# Designing a nanobody against a ParE-like toxin

The target is a ParE-like toxin from a Bacteroidota type II ParDE toxin-antitoxin system.

Target sequence: MIVFDFELNYFEEVERDIDEAKLWYYEQSPDTDLEERFAKAIKEIILKIQKNPFIYSPIFKNIRIAHPKIFPYGVHFYIEEDIKQITIVAILHNKQDRTKLKKRL

Starting nanobody (VHH): QLQLVETGGGLVKPGGSLRLSCVVSGFRSGNNNLAWVRQAPGKELEWVSDIIRLIEEKYYADSVKGRFTISTDNAKNTLYLQMSSLKPEDTAVYYCARGGGGNIERYKYWGQGTQVTVSS

The toxin site combines a strand (Glu7, Leu8, Asn9, Tyr10), helical residues (Glu12, Glu15, Ile18, Lys43, Ile46, Leu47) and loop residues (Met1, Ile2, Phe4, Phe11). All structures and outcomes here are computed, and none has been tested experimentally.

Numbering is sequential along each chain and follows no antibody scheme. Residues belong to the nanobody unless marked as the toxin's. Each mutant is compared with the parent, the best design so far.

## The binding loops

The starting nanobody has no reliable pose, so its contacts are unknown. Would Asn33Arg + Glu57Asp + Gly100His, one substitution in each binding loop (CDR), tighten or loosen its grip?

Prediction: Loosen it. The mutant cannot be placed reliably either, so contacts offer no explanation. The starting design remains the parent.

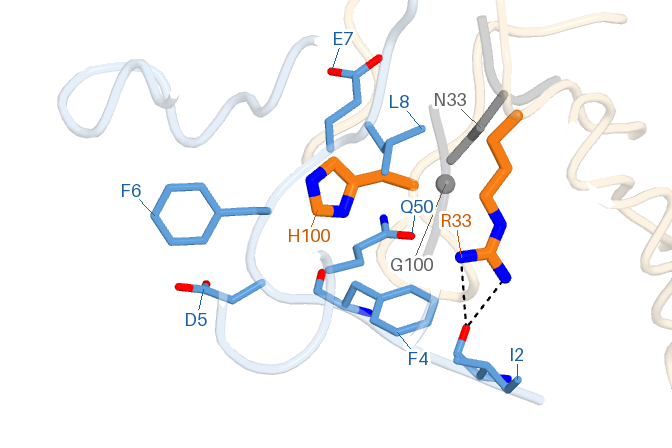
Asn33Arg and Gly100His with toxin Ile2, Phe4, Glu7 and Leu8; old side chains are gray, new ones orange and toxin residues blue. Only one of the repeated predictions is pictured each time, with dashes for its possible hydrogen bonds; the description keeps to bonds found in a majority of the models.

Is Ile52Asp + Leu54Ile + Glu57Asp, at CDR2 positions with no known contacts, a gain-of-affinity combination?

Prediction: Yes, affinity improves, and this mutant becomes the parent. Asp52 packs against toxin Tyr10 and hydrogen-bonds to it, while Ile54 rests against toxin Tyr10 and Glu15. Asp57 lies against toxin Lys43 and Leu47, forming a salt bridge with the lysine. Polar pairing beside hydrophobic packing probably settles the loop, though no single substitution can take the credit.

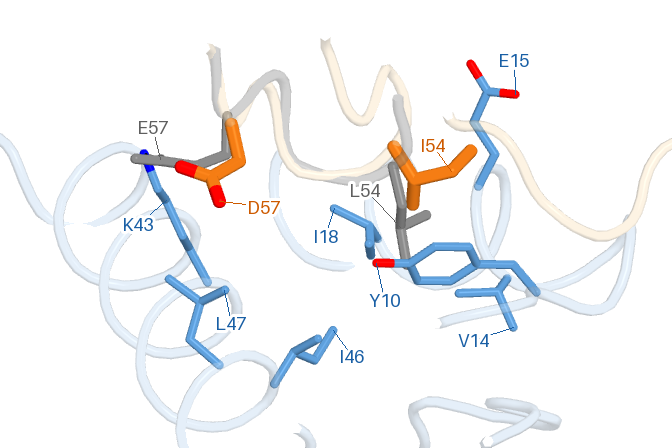
Leu54Ile and Glu57Asp with toxin Tyr10, Glu15, Lys43 and Leu47.

## Toxin Tyr10 and the neighboring helices

Ser29 grazes toxin Tyr10 and Glu12, Ile54 meets toxin Tyr10 and Glu15, and Ile55 nestles against toxin Lys43, Ile46 and Leu47. Which direction does affinity move with Ser29Arg + Ile54Val + Ile55Val?

Prediction: Sharply downward, leaving no dependable pose. Valine is a carbon smaller than isoleucine and may fill these surfaces poorly, but the arginine could also contribute.

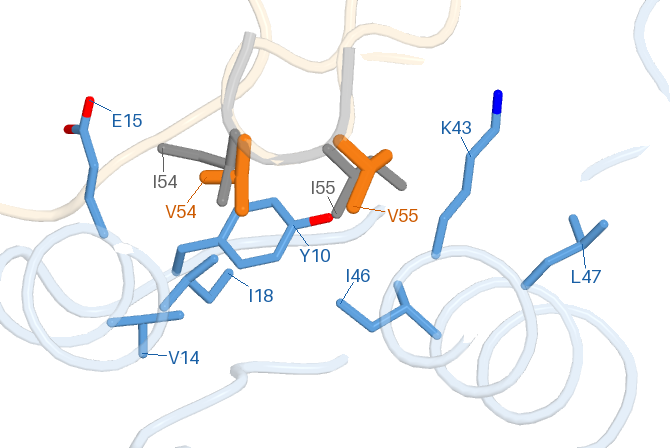
Ile54Val and Ile55Val with toxin Tyr10, Glu15, Lys43, Ile46 and Leu47.

Gly30 shares a backbone-to-backbone hydrogen bond with toxin Tyr10, while Ile54 and Ile55 pack against the toxin's helices. Is Gly30Tyr + Ile54Phe + Ile55Asp worth making?

Prediction: Probably not; binding is expected to fall steeply. The nanobody's placement becomes uncertain. Burying aspartate against hydrophobic side chains is probably costly, and either new ring might crowd the interface.

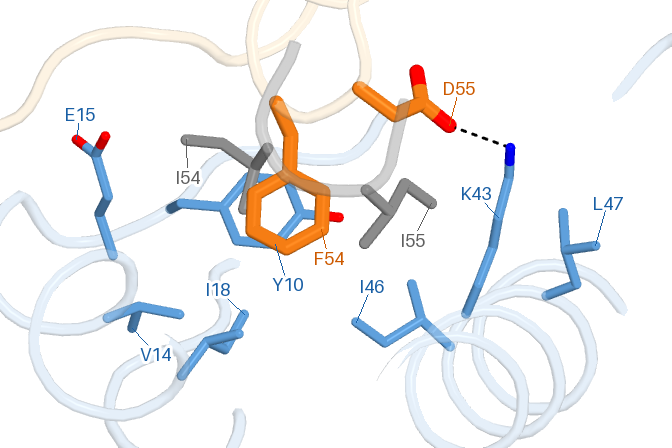
Ile54Phe and Ile55Asp with toxin Tyr10, Glu15, Ile18, Ile46 and Leu47.

Asp52 both touches and hydrogen-bonds to toxin Tyr10. Does Asp52Ser make the association less stable?

Prediction: Yes, far less stable, and this substitution alone erases the defined pose. Serine can form hydrogen bonds, but it is shorter and uncharged, so it may be a poor replacement for the carboxylate as the tyrosine's partner.

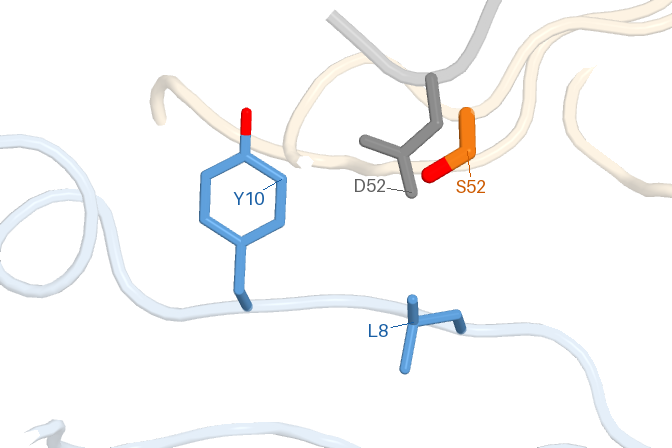
Asp52Ser with toxin Leu8 and Tyr10.

Arg53 forms a salt bridge with toxin Glu15. Does the Arg53Gly mutant bind less or more avidly than the parent?

Prediction: Less avidly, with no trustworthy pose. Glycine removes the positive charge and frees the backbone, and either effect could unsettle CDR2.

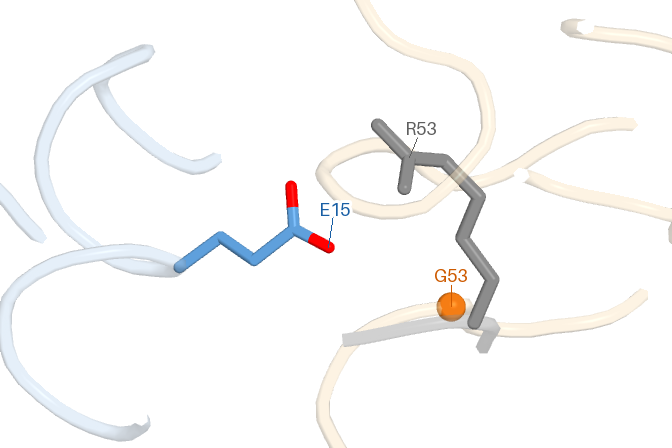
Arg53Gly with toxin Glu15.

Arg28 brushes toxin Glu12, Ile55 contacts toxin Lys43, Ile46 and Leu47, and Tyr59 has no consistent partner in this parent. Would Arg28His + Ile55Trp + Tyr59Asn tighten or loosen the grip?

Prediction: Loosen it greatly. No clear binding arrangement remains. Tryptophan may be too bulky for the helical patch, although its effect cannot be separated from the other substitutions.

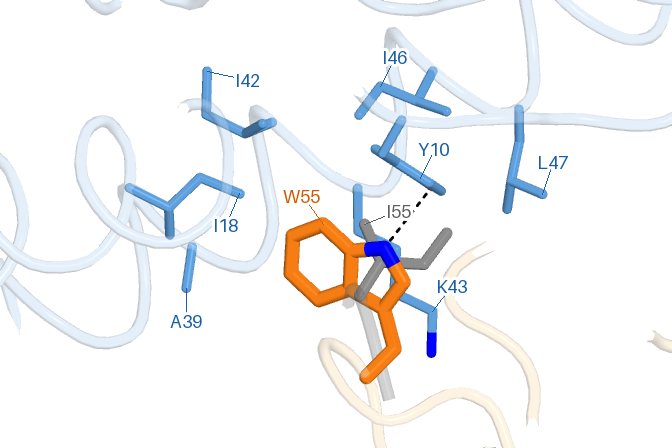
Ile55Trp with toxin Ile18, Lys43, Ile46 and Leu47.

Ile54 sits against toxin Tyr10 and Glu15. Is Ile54Tyr a gain-of-affinity substitution?

Prediction: No, it greatly reduces affinity, and the pose becomes unreliable. Here the loss belongs to position 54 alone. A space that suits a compact, branched side chain probably cannot accommodate a long aromatic one with a polar tip.

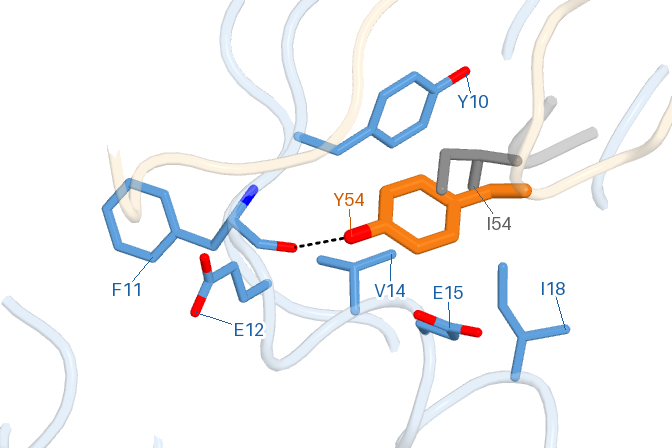
Ile54Tyr with toxin Tyr10, Val14, Glu15 and Ile18.

Phe27 skims toxin Glu12. Ile55 and Asp57 both lean on toxin Lys43 and Leu47, with Asp57 also pairing with the lysine's charge. Which direction does affinity move with Phe27Asn + Ile55Trp + Asp57Tyr?

Prediction: Far downward, without a settled pose. Large rings may crowd the toxin helix, and tyrosine cannot maintain the salt bridge. Losing Phe27 might also disturb the shape of CDR1.

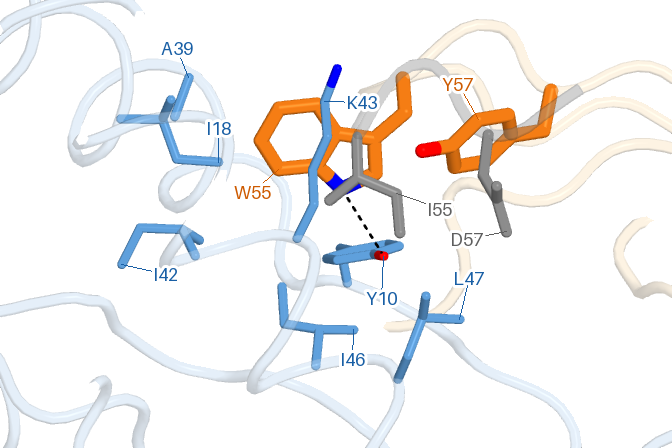
Ile55Trp and Asp57Tyr with toxin Lys43, Ile46 and Leu47.

Ser29 lightly touches toxin Tyr10 and Glu12, Ile55 covers the patch around toxin Ile46, and Gly102 makes no lasting contact. Is Ser29His + Ile55Tyr + Gly102Val worthwhile?

Prediction: Probably not; a large drop in binding is expected. The mutant has no convincing placement. A poor fit for rings at position 55 is again plausible, with the accompanying substitutions leaving room for doubt.

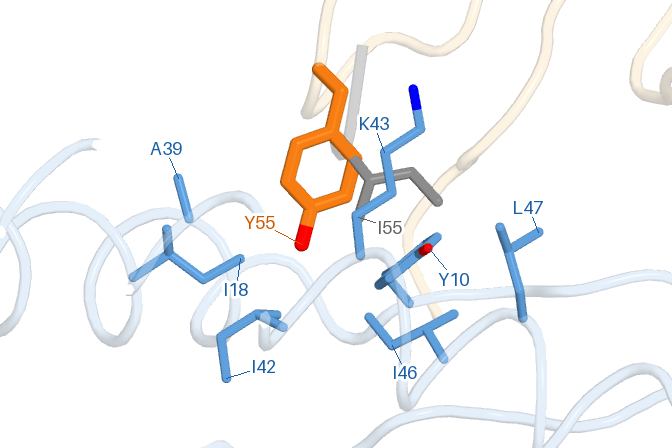
Ile55Tyr with toxin Ile18, Lys43, Ile46 and Leu47.

## Along the toxin strand and across the site

Asn31 makes a backbone hydrogen bond to toxin Asn9. Does Asn31His make the association less stable?

Prediction: No, stability is about the same. His31 has no persistent toxin contact, suggesting that the original bond contributes little in this parent. Asn31 is retained.

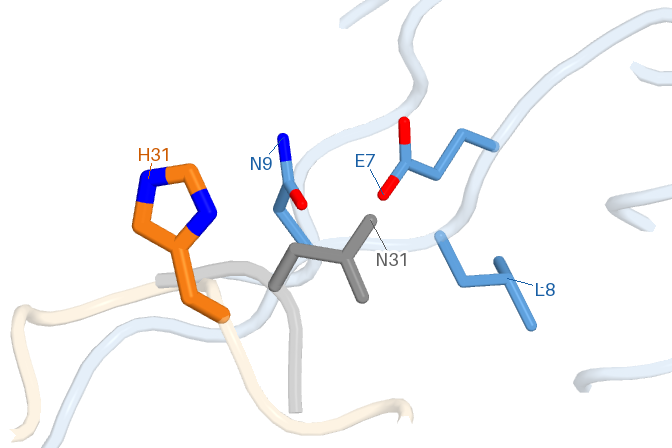
Asn31His with toxin Glu7, Leu8 and Asn9.

Gly100, in CDR3, has no regular partner on the toxin. Does the Gly100His mutant bind less or more avidly than the parent?

Prediction: More avidly, and His100 is carried forward. It makes no steady contact either, so contacts do not explain the gain. Replacing glycine may restrict the loop's flexibility.

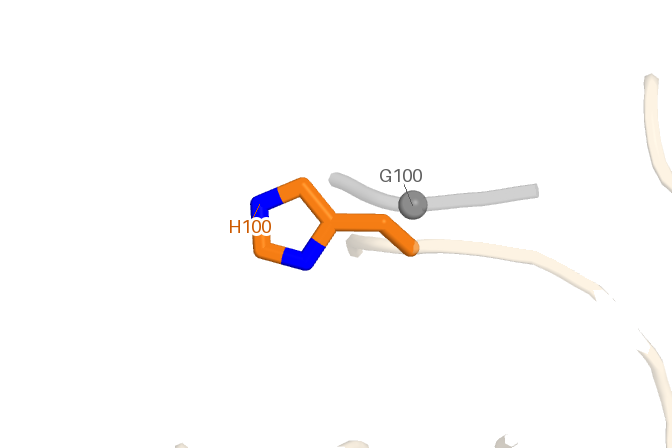
Gly100His, with no toxin residue near enough to be drawn.

Glu56 hydrogen-bonds through its backbone to toxin Lys43. Would Glu56Asp tighten or loosen the grip?

Prediction: Neither, likely. Asp56 makes the same bond, which presumably depends little on side-chain length. The parent keeps Glu56.

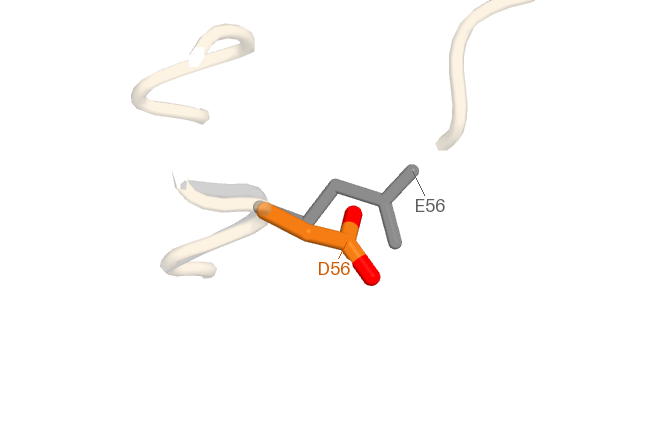
Glu56Asp, with no toxin residue within drawing range.

Gly30 and Asp52 hydrogen-bond to toxin Tyr10, and Ile55 packs against toxin Lys43, Ile46 and Leu47. Is Gly30Arg + Asp52Leu + Ile55Val a gain-of-affinity combination?

Prediction: No, it reduces affinity, and the pose shifts. Arg30 keeps the backbone bond, packs against toxin Tyr10, Glu12 and Glu15, and forms a salt bridge with toxin Glu12. Asn31 and Asn32 gain hydrogen bonds to toxin Asn9 and Leu8, respectively.

However, Leu52 only grazes toxin Leu47, and Val55 packs only against toxin Lys43. Arg53 and Ile54 lose their hold on toxin Glu15, and Glu56 loses its backbone bond. The gains in CDR1 apparently cannot repay the losses in CDR2.

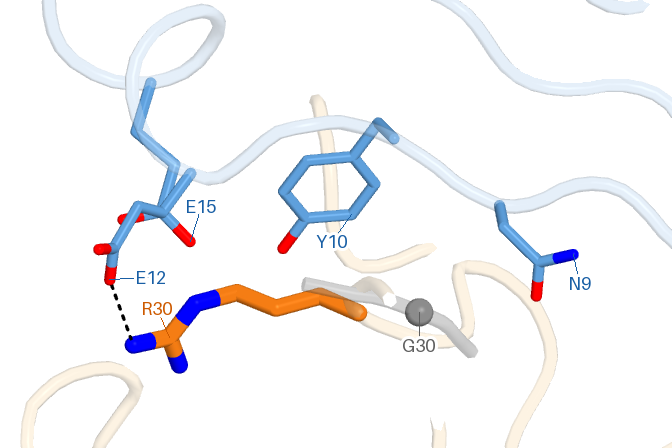
Gly30Arg with toxin Asn9, Tyr10, Glu12 and Glu15.

Ser29 now brushes toxin Tyr10, Phe11 and Glu12, while Ile54 and Ile55 keep their packing against the helices. Which direction does affinity move with Ser29Arg + Ile54Val + Ile55Ala?

Prediction: Steeply downward, with no credible pose. Trimming both isoleucines probably removes useful hydrophobic packing. As in the similar valine mutant, however, Arg29 may share the blame.

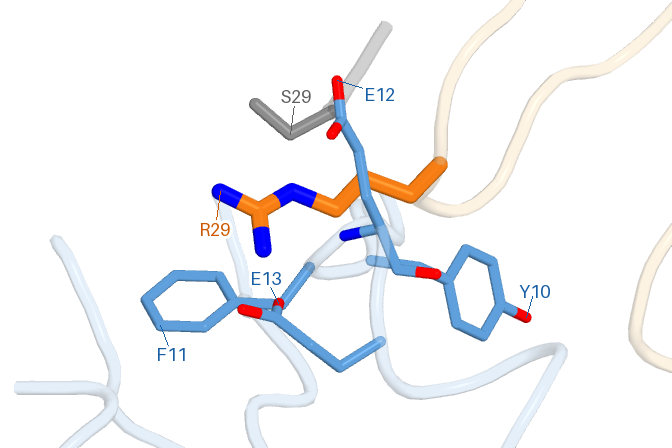
Ser29Arg, laid onto the parent's pose, with toxin Tyr10, Phe11, Glu12 and Glu13.

## The toxin's N-terminal segment

Asn33, in CDR1, has no sustained contact with the toxin. Is Asn33Arg worth making?

Prediction: Probably, yes. A gain in binding is expected, and this mutant becomes the parent. Arg33 packs against toxin Phe4, and His100 gains a hydrogen bond to the backbone of toxin Ile2. Asp57 loses its packing and salt bridge with toxin Lys43.

Arginine's flat, positive end suits aromatic rings, which may explain the benefit. Arg33 and His100 also appeared in the unsuccessful first mutant, so their value seems to depend on the CDR2 sequence.

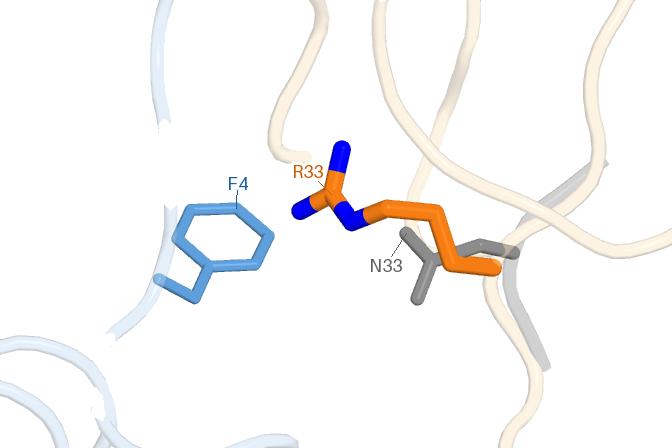
Asn33Arg with toxin Phe4.

Gly102 just reaches toxin Met1. Does Gly102Lys make the association less stable?

Prediction: Yes, much less stable. Lys102 packs against toxin Met1, but His100 loses its bond to toxin Ile2. Glycine may permit a loop shape that supports this bond.

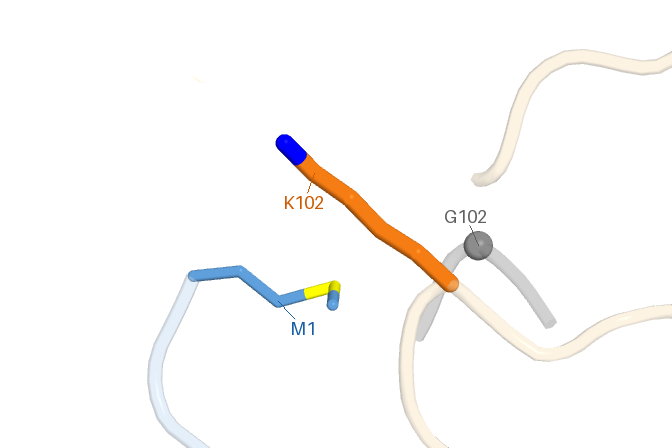
Gly102Lys with toxin Met1.

Gly101 also makes glancing contact with toxin Met1. Does the Gly101Tyr mutant bind less or more avidly than the parent?

Prediction: Less avidly. Tyr101 packs against toxin Phe4 and Glu7 and hydrogen-bonds to toxin Gln50. Toxin Glu7 also gains packing from His100 and a salt bridge from Arg106, while Ser29 bonds to the backbone of toxin Glu12. Yet Arg33 and His100 both leave toxin Phe4, and the bond to toxin Ile2 disappears. The ring seems to displace interactions worth more than those it brings.

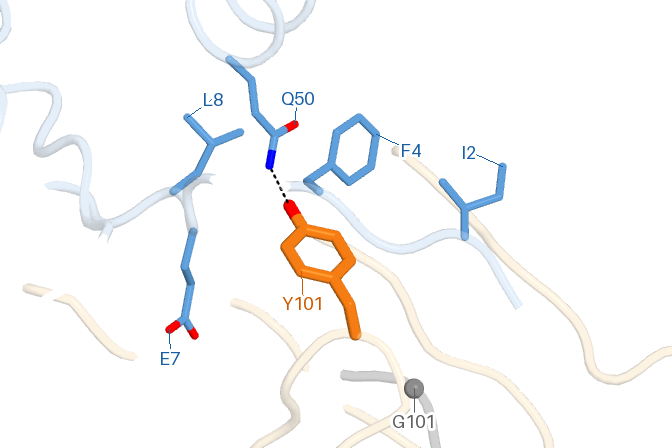
Gly101Tyr, with the parent laid onto the new pose, beside toxin Ile2, Phe4, Glu7, Leu8 and Gln50.

## The whole interface

The best design carries Asn33Arg + Ile52Asp + Leu54Ile + Glu57Asp + Gly100His. It is predicted to bind far better than the starting nanobody, with moderate confidence in the modelled interface.

Final nanobody: QLQLVETGGGLVKPGGSLRLSCVVSGFRSGNNRLAWVRQAPGKELEWVSDIDRIIEDKYYADSVKGRFTISTDNAKNTLYLQMSSLKPEDTAVYYCARGHGGNIERYKYWGQGTQVTVSS

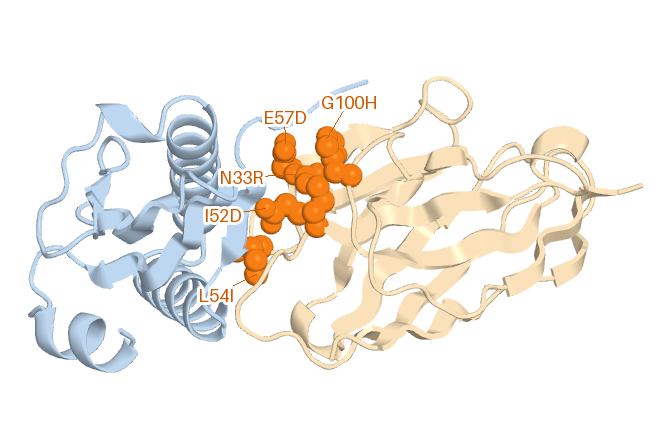
The final complex, with the toxin pale blue, the nanobody pale orange and side chains that differ from the start as orange spheres.

The predictions favor an interface centered on CDR2. They prefer a carboxylate at 52 for toxin Tyr10, a positive side chain at 53 for toxin Glu15, and isoleucine at 54 to pack against both. Isoleucine at 55 appears suited to toxin Lys43, Ile46 and Leu47, although that position is never changed alone.

At the toxin's N-terminal segment, they favor arginine at 33 and histidine at 100, which join Tyr59 around toxin Phe4, with glycines kept at 101 and 102. Gly30 supplies a backbone bond to the toxin strand, while positions 31 and 56 tolerate the replacements tried.

The predictions discourage shortening 52 or 53, placing rings at 54 or 55, shrinking those isoleucines together, or putting a negative charge at 55, though the evidence on 55 and on shrinking comes only from combined substitutions. They also disfavor bulky additions at 101 and 102, where new contacts come at the expense of those made by His100.